Designing a minibinder for a glutamyl-tRNA amidotransferase

How does a small protein hold a surface where greasy side chains lie among charges of both signs? That is the problem at this mostly helical site on glutamyl-tRNA amidotransferase from Candidatus Marinimicrobia.

Target sequence: MNFVEQLNESLKAAMRSKNQVQLKVIRELKTRIKMWEIDQIKEAGETDFIKLVQTAAKQRKEAIDLYQKGDRQDLVENEQAELDLLETYLPQMLTAPEVADLVAAVILETRAKSISDIGKVMPVVMQRAAGRADGKLIQQLVRTKLQHG

Starting binder, 92 residues: SDKEILRKLKSILIAFGEALLKQAKGRRNIKERRKLEEEFNREVKKVDNKEEAERAKLILKVIKKAEEDDADEEEAKEIIKLVEEFFARRRQ

Here is the predicted structure of the unmutated complex.
Amino acid sequence: MNFVEQLNESLKAAMRSKNQVQLKVIRELKTRIKMWEIDQIKEAGETDFIKLVQTAAKQRKEAIDLYQKGDRQDLVENEQAELDLLETYLPQMLTAPEVADLVAAVILETRAKSISDIGKVMPVVMQRAAGRADGKLIQQLVRTKLQHG
Amino acid sequence: SDKEILRKLKSILIAFGEALLKQAKGRRNIKERRKLEEEFNREVKKVDNKEEAERAKLILKVIKKAEEDDADEEEAKEIIKLVEEFFARRRQ
């Protein structure tokens, strides 16, 4: 089921259960997707959807920080509930050990031996990570592995 | 100028959104809807900037999909807000 169908089905379920947190988040995501598609003059793909969800999640994290500093725990709880729901749409991030294993596998497959080979290693690792790892972490691990042989 | 034509297109698209809201409330008006589409098609052809014309057409496509899906009042209101936000961002 693609993300559009998933959102539409989740909206119907939220309407039946009258889950106000879920209704708000799903409607916001659908609106952000529509606006993005109009701005870009193209259909959103899964990577575009993930970025939009990440932006919405970041806004909740910033609001939580602000409300904690203002001692507004009631608002923190509201934002946390929305954040938890948003995070269910994000792929599970690779752990640092999982990224290290991926990097080692790609270095072996490409027969890379030194830092001069970084240009043939990085694109393959980035493709296989599929957005599930921080690009800076990947680059750091690739450089470390190629420098130590 | 495109600025004046786009202003007219905004008004037409807002009227489409309001017709969608009326449909959600059970107050469908097919003649009004048909007139809006005819006026939209006439005005969008006058736009020189191809990307702006395409974006206006994409907004109308969003409204038509919501009509087909029997959007409720809240979705219709969100679509009106989307139209307003889209054109507000482009006035500057």

Every structure and every effect on binding here is computed, not measured. At the start, binder helix 3 lies against target K34, I38 and I41, while helix 4 reaches from target R27 to D39. Each round mutates the parent, meaning the best design so far.

1. Do E54D and R55L make the association less stable? Yes, the prediction is far less stable. In the parent's helix 3, E54 rests on target I41, while R55 covers target I38 and I41 and hydrogen-bonds to the backbone of I38 and D39. Leucine's side chain cannot donate those bonds, and aspartate has less reach. Either could matter, but the variant cannot be placed reliably on the target. The parent stays.

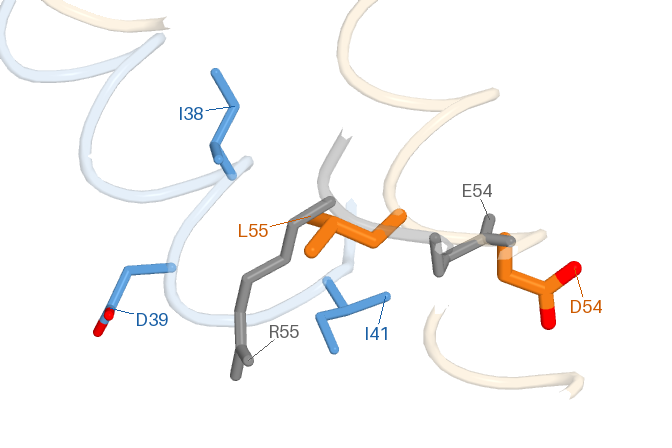
R55L and E54D beside target I38, D39 and I41, with old side chains gray, new ones orange and target residues blue. The close-ups each come from a single predicted structure, whose polar contacts are dashed; the discussion ignores those that don't recur across predictions.

2. Are E85R and R90N bad news for binding? No, the predicted news is neutral, and the parent stays. On binder helix 4, R85 only grazes target T31 and M35. Binder N90 gives up the salt bridge to target D39, and binder F86 leaves target M35, which suggests that these contacts are dispensable.

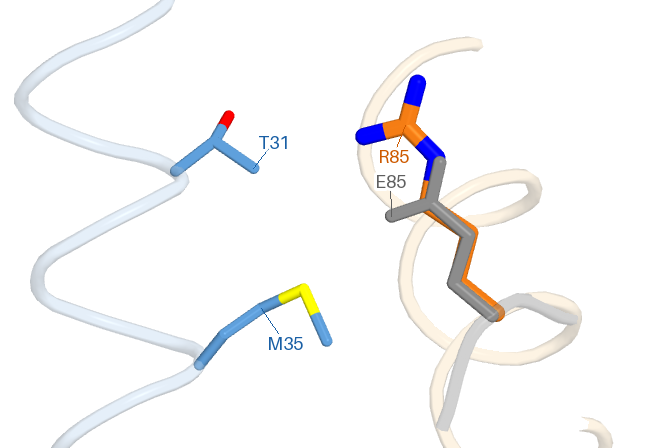
E85R with target T31 and M35.

3. Is a variant with D72H and R89H at least as good as the parent? No, it is predicted to fall short and is set aside. Binder D72, in a loop, forms a salt bridge with target R27, which histidine only brushes. Binder position 89 loses its faint contact with target M35 and D39, and the pose shifts, taking binder E54 and L58 off target I41. Losing the negative charge beside the target arginine is a plausible cause.

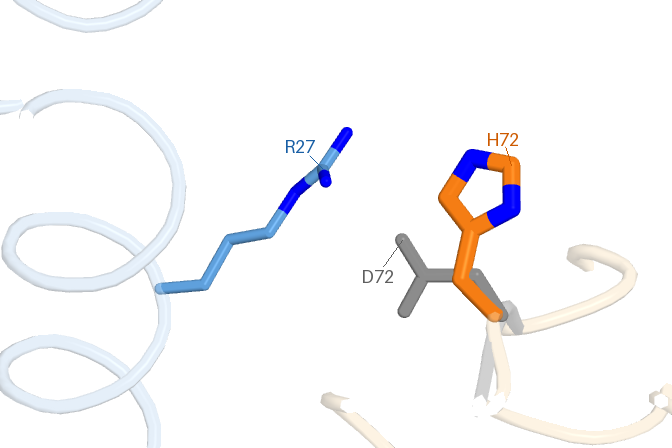
D72H with target R27, the old binder laid onto the new pose.

4. Would a variant with E75R and F86D outcompete the parent? No, it is expected to lose badly, and no dependable pose emerges. On binder helix 4, E75 has no steady partner, but F86 covers target M35 and I38. Aspartate would put a charge against that greasy patch, near acidic target D39, though the charge reversal at 75 may also hurt. Neither is kept.

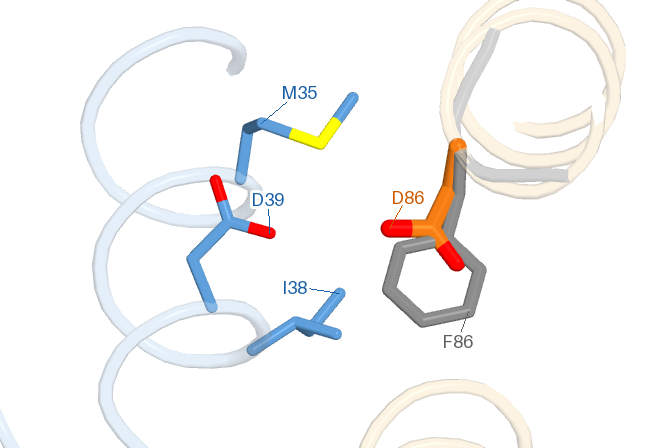
F86D with target M35, I38 and D39, the variant laid onto the earlier pose.

5. Is it fair to say that K31R, R55K, I59V and R89K improve binding? No, predicted performance is on par, so the parent stays. Binder position 31, on helix 2, remains out of contact. Binder K55 keeps the backbone hydrogen bond to target D39, V59 still meets target I38, and K89 gains a salt bridge to target D39. These conservative swaps seem to preserve the existing chemistry.

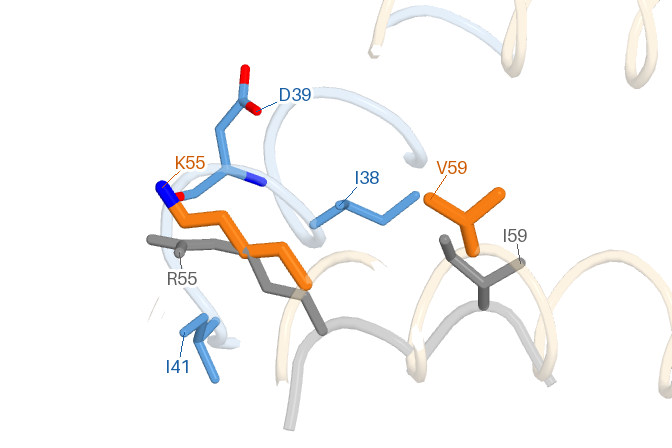
R55K and I59V with target I38, D39 and I41.

6. Do R55Y, E85D, F86L and R90E destabilize the association? Yes, severely in the prediction, and they are dropped. Without a trustworthy pose, we can only reason from the parent. Tyrosine is unlikely to reproduce binder R55's backbone bonds, leucine offers target M35 and I38 less surface, and glutamate at 90 would face target D39 with a like charge.

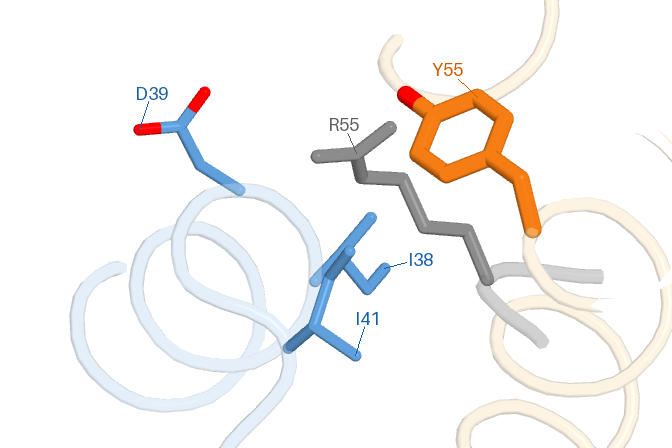
R55Y with target I38, D39 and I41.

7. Do R55K, L58Q and E74Q spell trouble for binding? No, predicted binding rises, and this becomes the parent. On helix 3, Q58 keeps leucine's contacts with target I38 and I41 and adds E37 and K42, so its polar tip seems suited to this border between greasy and charged surface. Binder K55 lies against target D39 and I41 without arginine's backbone bonds, and Q74 stays on target R27. Elsewhere, binder K65 gains salt bridges to target E37 and E43, binder D69 hydrogen-bonds to target N8, and binder R90 loses its bridge. The credit belongs to the combination.

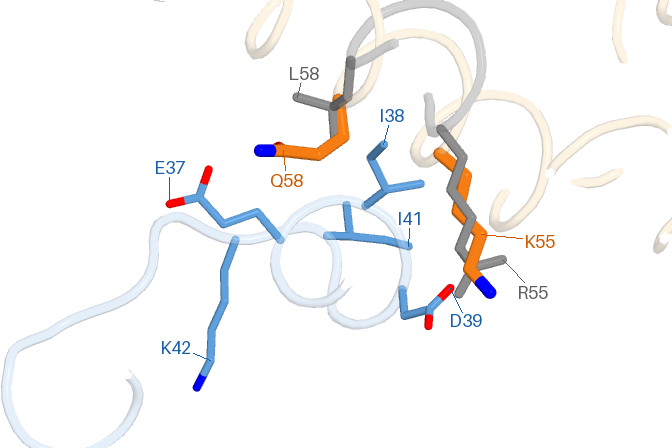
L58Q and R55K with target E37, I38, D39, I41 and K42.

8. Do K55E and D72N clear the bar set by the parent? No, the prediction falls far short, and both are dropped. Binder E55 keeps target I41 but leaves D39, which it would repel, while neutral N72 loses the salt bridge to target R27. The pose shifts, and binder Q58 comes off target E37 and I38. Poorer charge matching at both positions is a likely explanation.

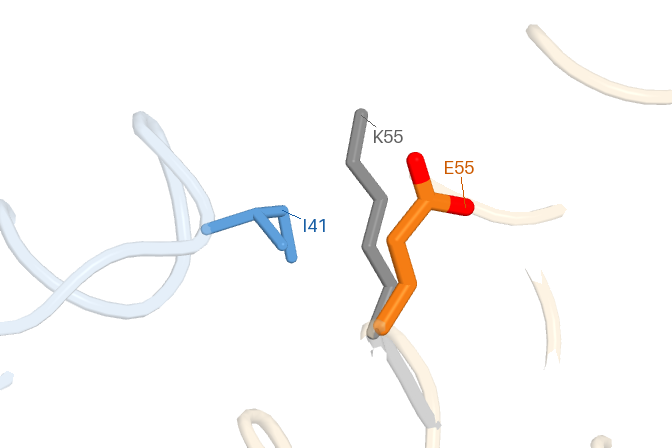
K55E with target I41, the old binder laid onto the new pose.

9. Would E54P, E75K, I79R and L82I win the target from the parent? No, this variant is expected to lose heavily and has no reliable placement. In the parent's helix 4, E75 now forms salt bridges with target K30 and K34, and I79 and L82 lie against target K34. Positive charges at 75 and 79 probably repel those lysines, and proline may distort helix 3. The parent stays.

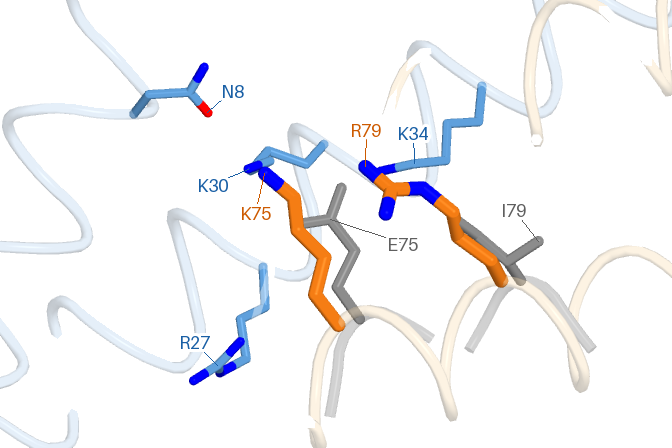
E75K and I79R with target N8, R27, K30 and K34, the variant laid onto the earlier pose.

10. Can we say that E54G with R89K outperforms the parent? Yes, it is predicted to bind better and becomes the parent. Binder G54 retains only a glancing contact with target I41, and K89 has no steady partner. Nearby, binder K55 gains contact with target I38 and a salt bridge to D39, while binder K65 loses its bridge to target E37. Removing a neighboring acid might free K55, but the mutated residues' own contacts do not explain the gain.

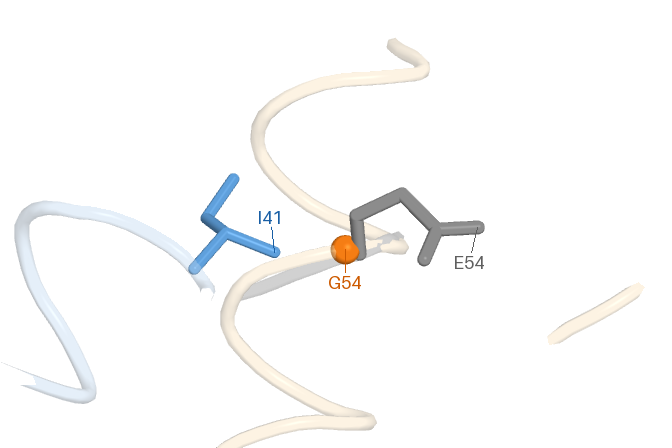
E54G with target I41.

11. Do Q74A and E78I loosen the association? No, modelled stability is about the same, and the parent stays. On helix 4, A74 lets go of target R27, and I78 trades a hydrogen bond to target T31 for contact with E28. In the shifted pose, binder Q58 loses contacts while E51 reaches target I41 and I59 reaches target M35. Gains and losses may cancel.

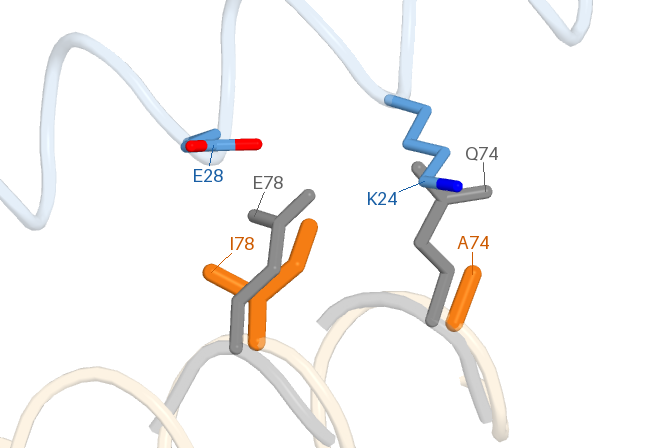
E78I and Q74A with target K24 and E28, the old binder laid onto the new pose.

12. Are I59M and L82Y bad news? Yes, predicted binding suffers greatly, and neither is kept. Binder M59 still meets target I38, while Y82 lies on target M35 and I38 where leucine lay on K34 and M35. The ring may be too bulky here, although such modest contact changes do not fully explain the loss.

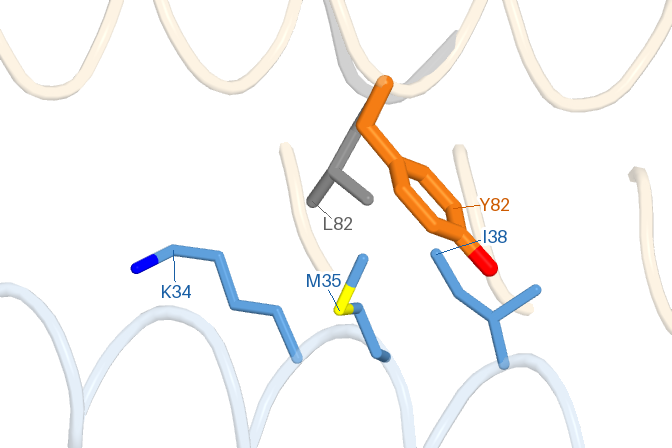
L82Y with target K34, M35 and I38.

13. Does a variant with K65L, E75Q, E78A and L82A at least match the parent? No, it is predicted to fall far below and is discarded. Binder L65 loses target V4 and E43, Q75 loses the bridges to target K30 and K34, A78 cannot hydrogen-bond to target T31, and A82 keeps only target M35. The pose shifts, plausibly because so much charge pairing disappears at once.

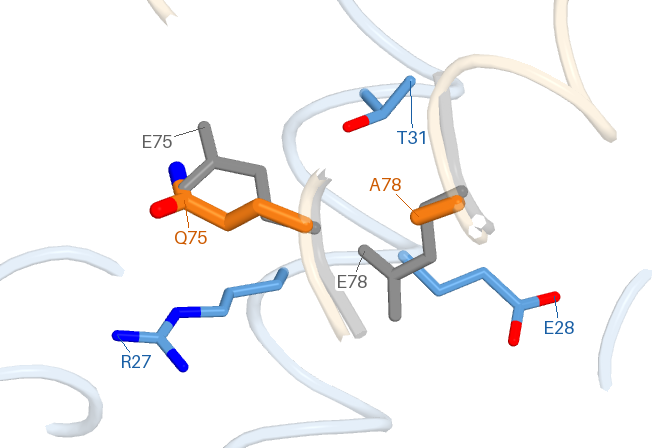
E75Q and E78A with target R27, E28 and T31, the old binder laid onto the new pose.

14. Would Q58N, I59T and L82F outcompete the parent? No, they are expected to lose by a wide margin, so the parent stays. Shorter N58 reaches only target I38, which the more polar T59 hardly meets. Binder F82 leaves target K34 for I38, as tyrosine did. The pose shifts and binder K55 loses target D39. Lost reach on helix 3 and extra bulk on helix 4 may both contribute.

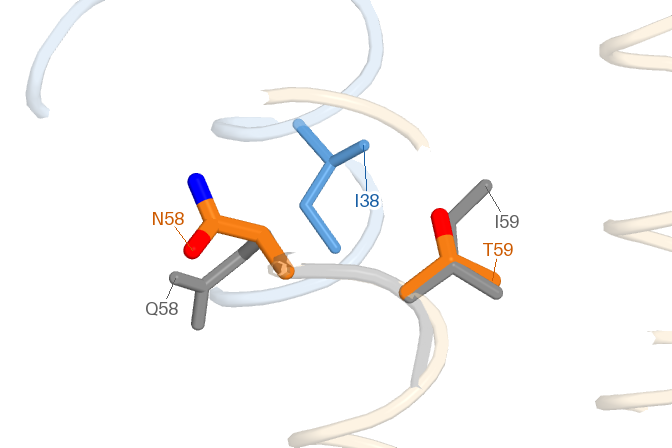
Q58N and I59T with target I38, the old binder laid onto the new pose.

15. Is it true that K55R, Q58S and E75S improve on the parent? No, the variant is predicted to underperform and is dropped. Binder R55 regains backbone bonds to target I38 and D39, but S58 touches only target I38, and S75 loses target K30 and K34. As the pose shifts, binder K65 and D69 also lose their partners. The small serines seem to cost more than arginine returns.

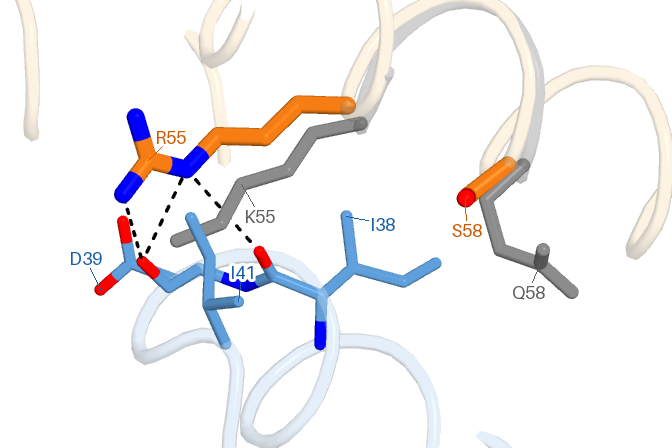
K55R and Q58S with target I38, D39 and I41, the old binder laid onto the new pose.

16. Do E51M, Q58S and I59Y make the complex less stable? Yes, it is computed to be far less stable, and the parent stays. Binder position 51 only skims target I41 either way. Binder S58 again gives up target E37, I41 and K42, while Y59 stays on target I38 and binder K55 loses it. Short reach at 58 and crowding at 59 are reasonable suspects.

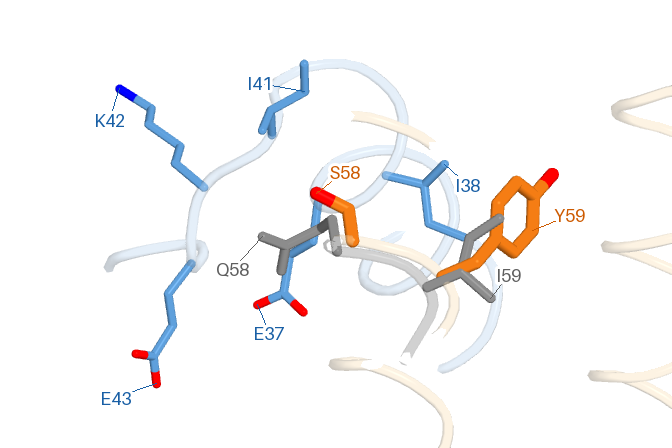
Q58S and I59Y with target E37, I38, I41, K42 and E43.

17. Do V62I, K65R, D70E and L82I hurt binding? No, predicted binding improves, giving a new parent. On helix 3, the slightly larger I62 spans target K34 and I38, and R65 leaves target V4 but bridges E37 as well as E43, a job that suits arginine's broad charged tip. Binder I82 keeps target K34 and M35, loop residue E70 has no steady contact, and binder Q58 gains a hydrogen bond to the backbone of target K42. The contacts point toward 62 and 65, though neither is tested alone.

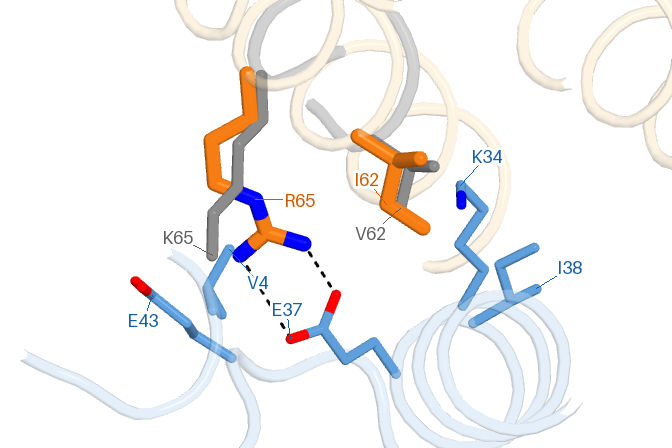
K65R and V62I with target V4, K34, E37, I38 and E43.

18. Do K55R and E75Q meet the parent's standard? No, the prediction falls far short, and neither is kept. Binder R55 gains a salt bridge and a backbone hydrogen bond with target D39, but Q75 loses the bridges to target K30 and K34. Binder D69 and D72 also lose their bonds to target N8 and R27, as does Q58 to target K42. Glutamine is close to glutamate in size, so the missing charge is the likelier culprit.

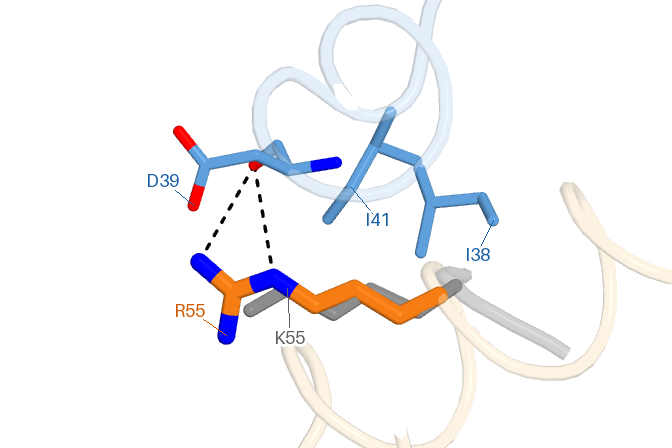
K55R with target I38, D39 and I41.

The best design comes from round 17 and is predicted to bind far better than the start, with a confidently modelled interface. It carries E54G, R55K, L58Q, V62I, K65R, D70E, E74Q, L82I and R89K.

Final sequence: SDKEILRKLKSILIAFGEALLKQAKGRRNIKERRKLEEEFNREVKKVDNKEEAGKAKQILKIIKRAEEDEADEQEAKEIIKIVEEFFAKRRQ

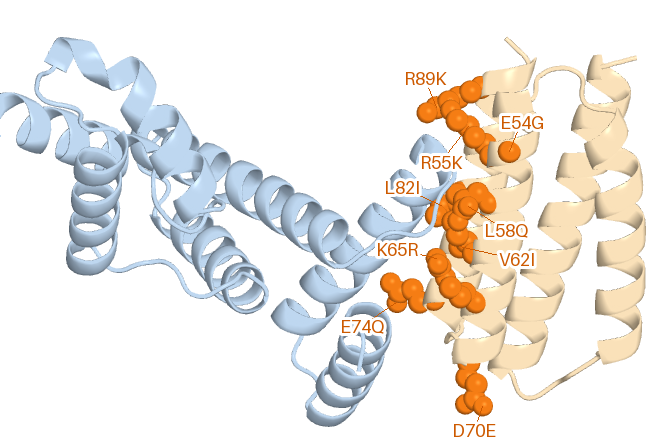
The whole final complex, with the target pale blue, the binder pale orange and side chains that differ from the start as orange spheres.

What does this target want? The mutations come in groups, so each preference is an inference. The predictions favor a greasy center over target K34, M35 and I38, built from medium aliphatic side chains at binder 59, 62, 79 and 82, plus phenylalanine at 86. Beside it, they favor a long positive side chain at binder 55, near target D39 and I41, and glutamine at 58, reaching from target E37 to K42.

Around the rim, the predictions favor complementary partners: binder R65 for target E37 and E43, binder D69 for target N8, binder D72 for target R27, and binder E75 for target K30 and K34. Binder positions 74, 78, 85, 89 and 90 appear more tolerant. The changes to avoid, going by the variants predicted to bind worse, are removing the acid at 72 or 75, removing the positive charge at 55, shortening 58, placing aromatic rings at 59 or 82, and putting charge at 79 or 86.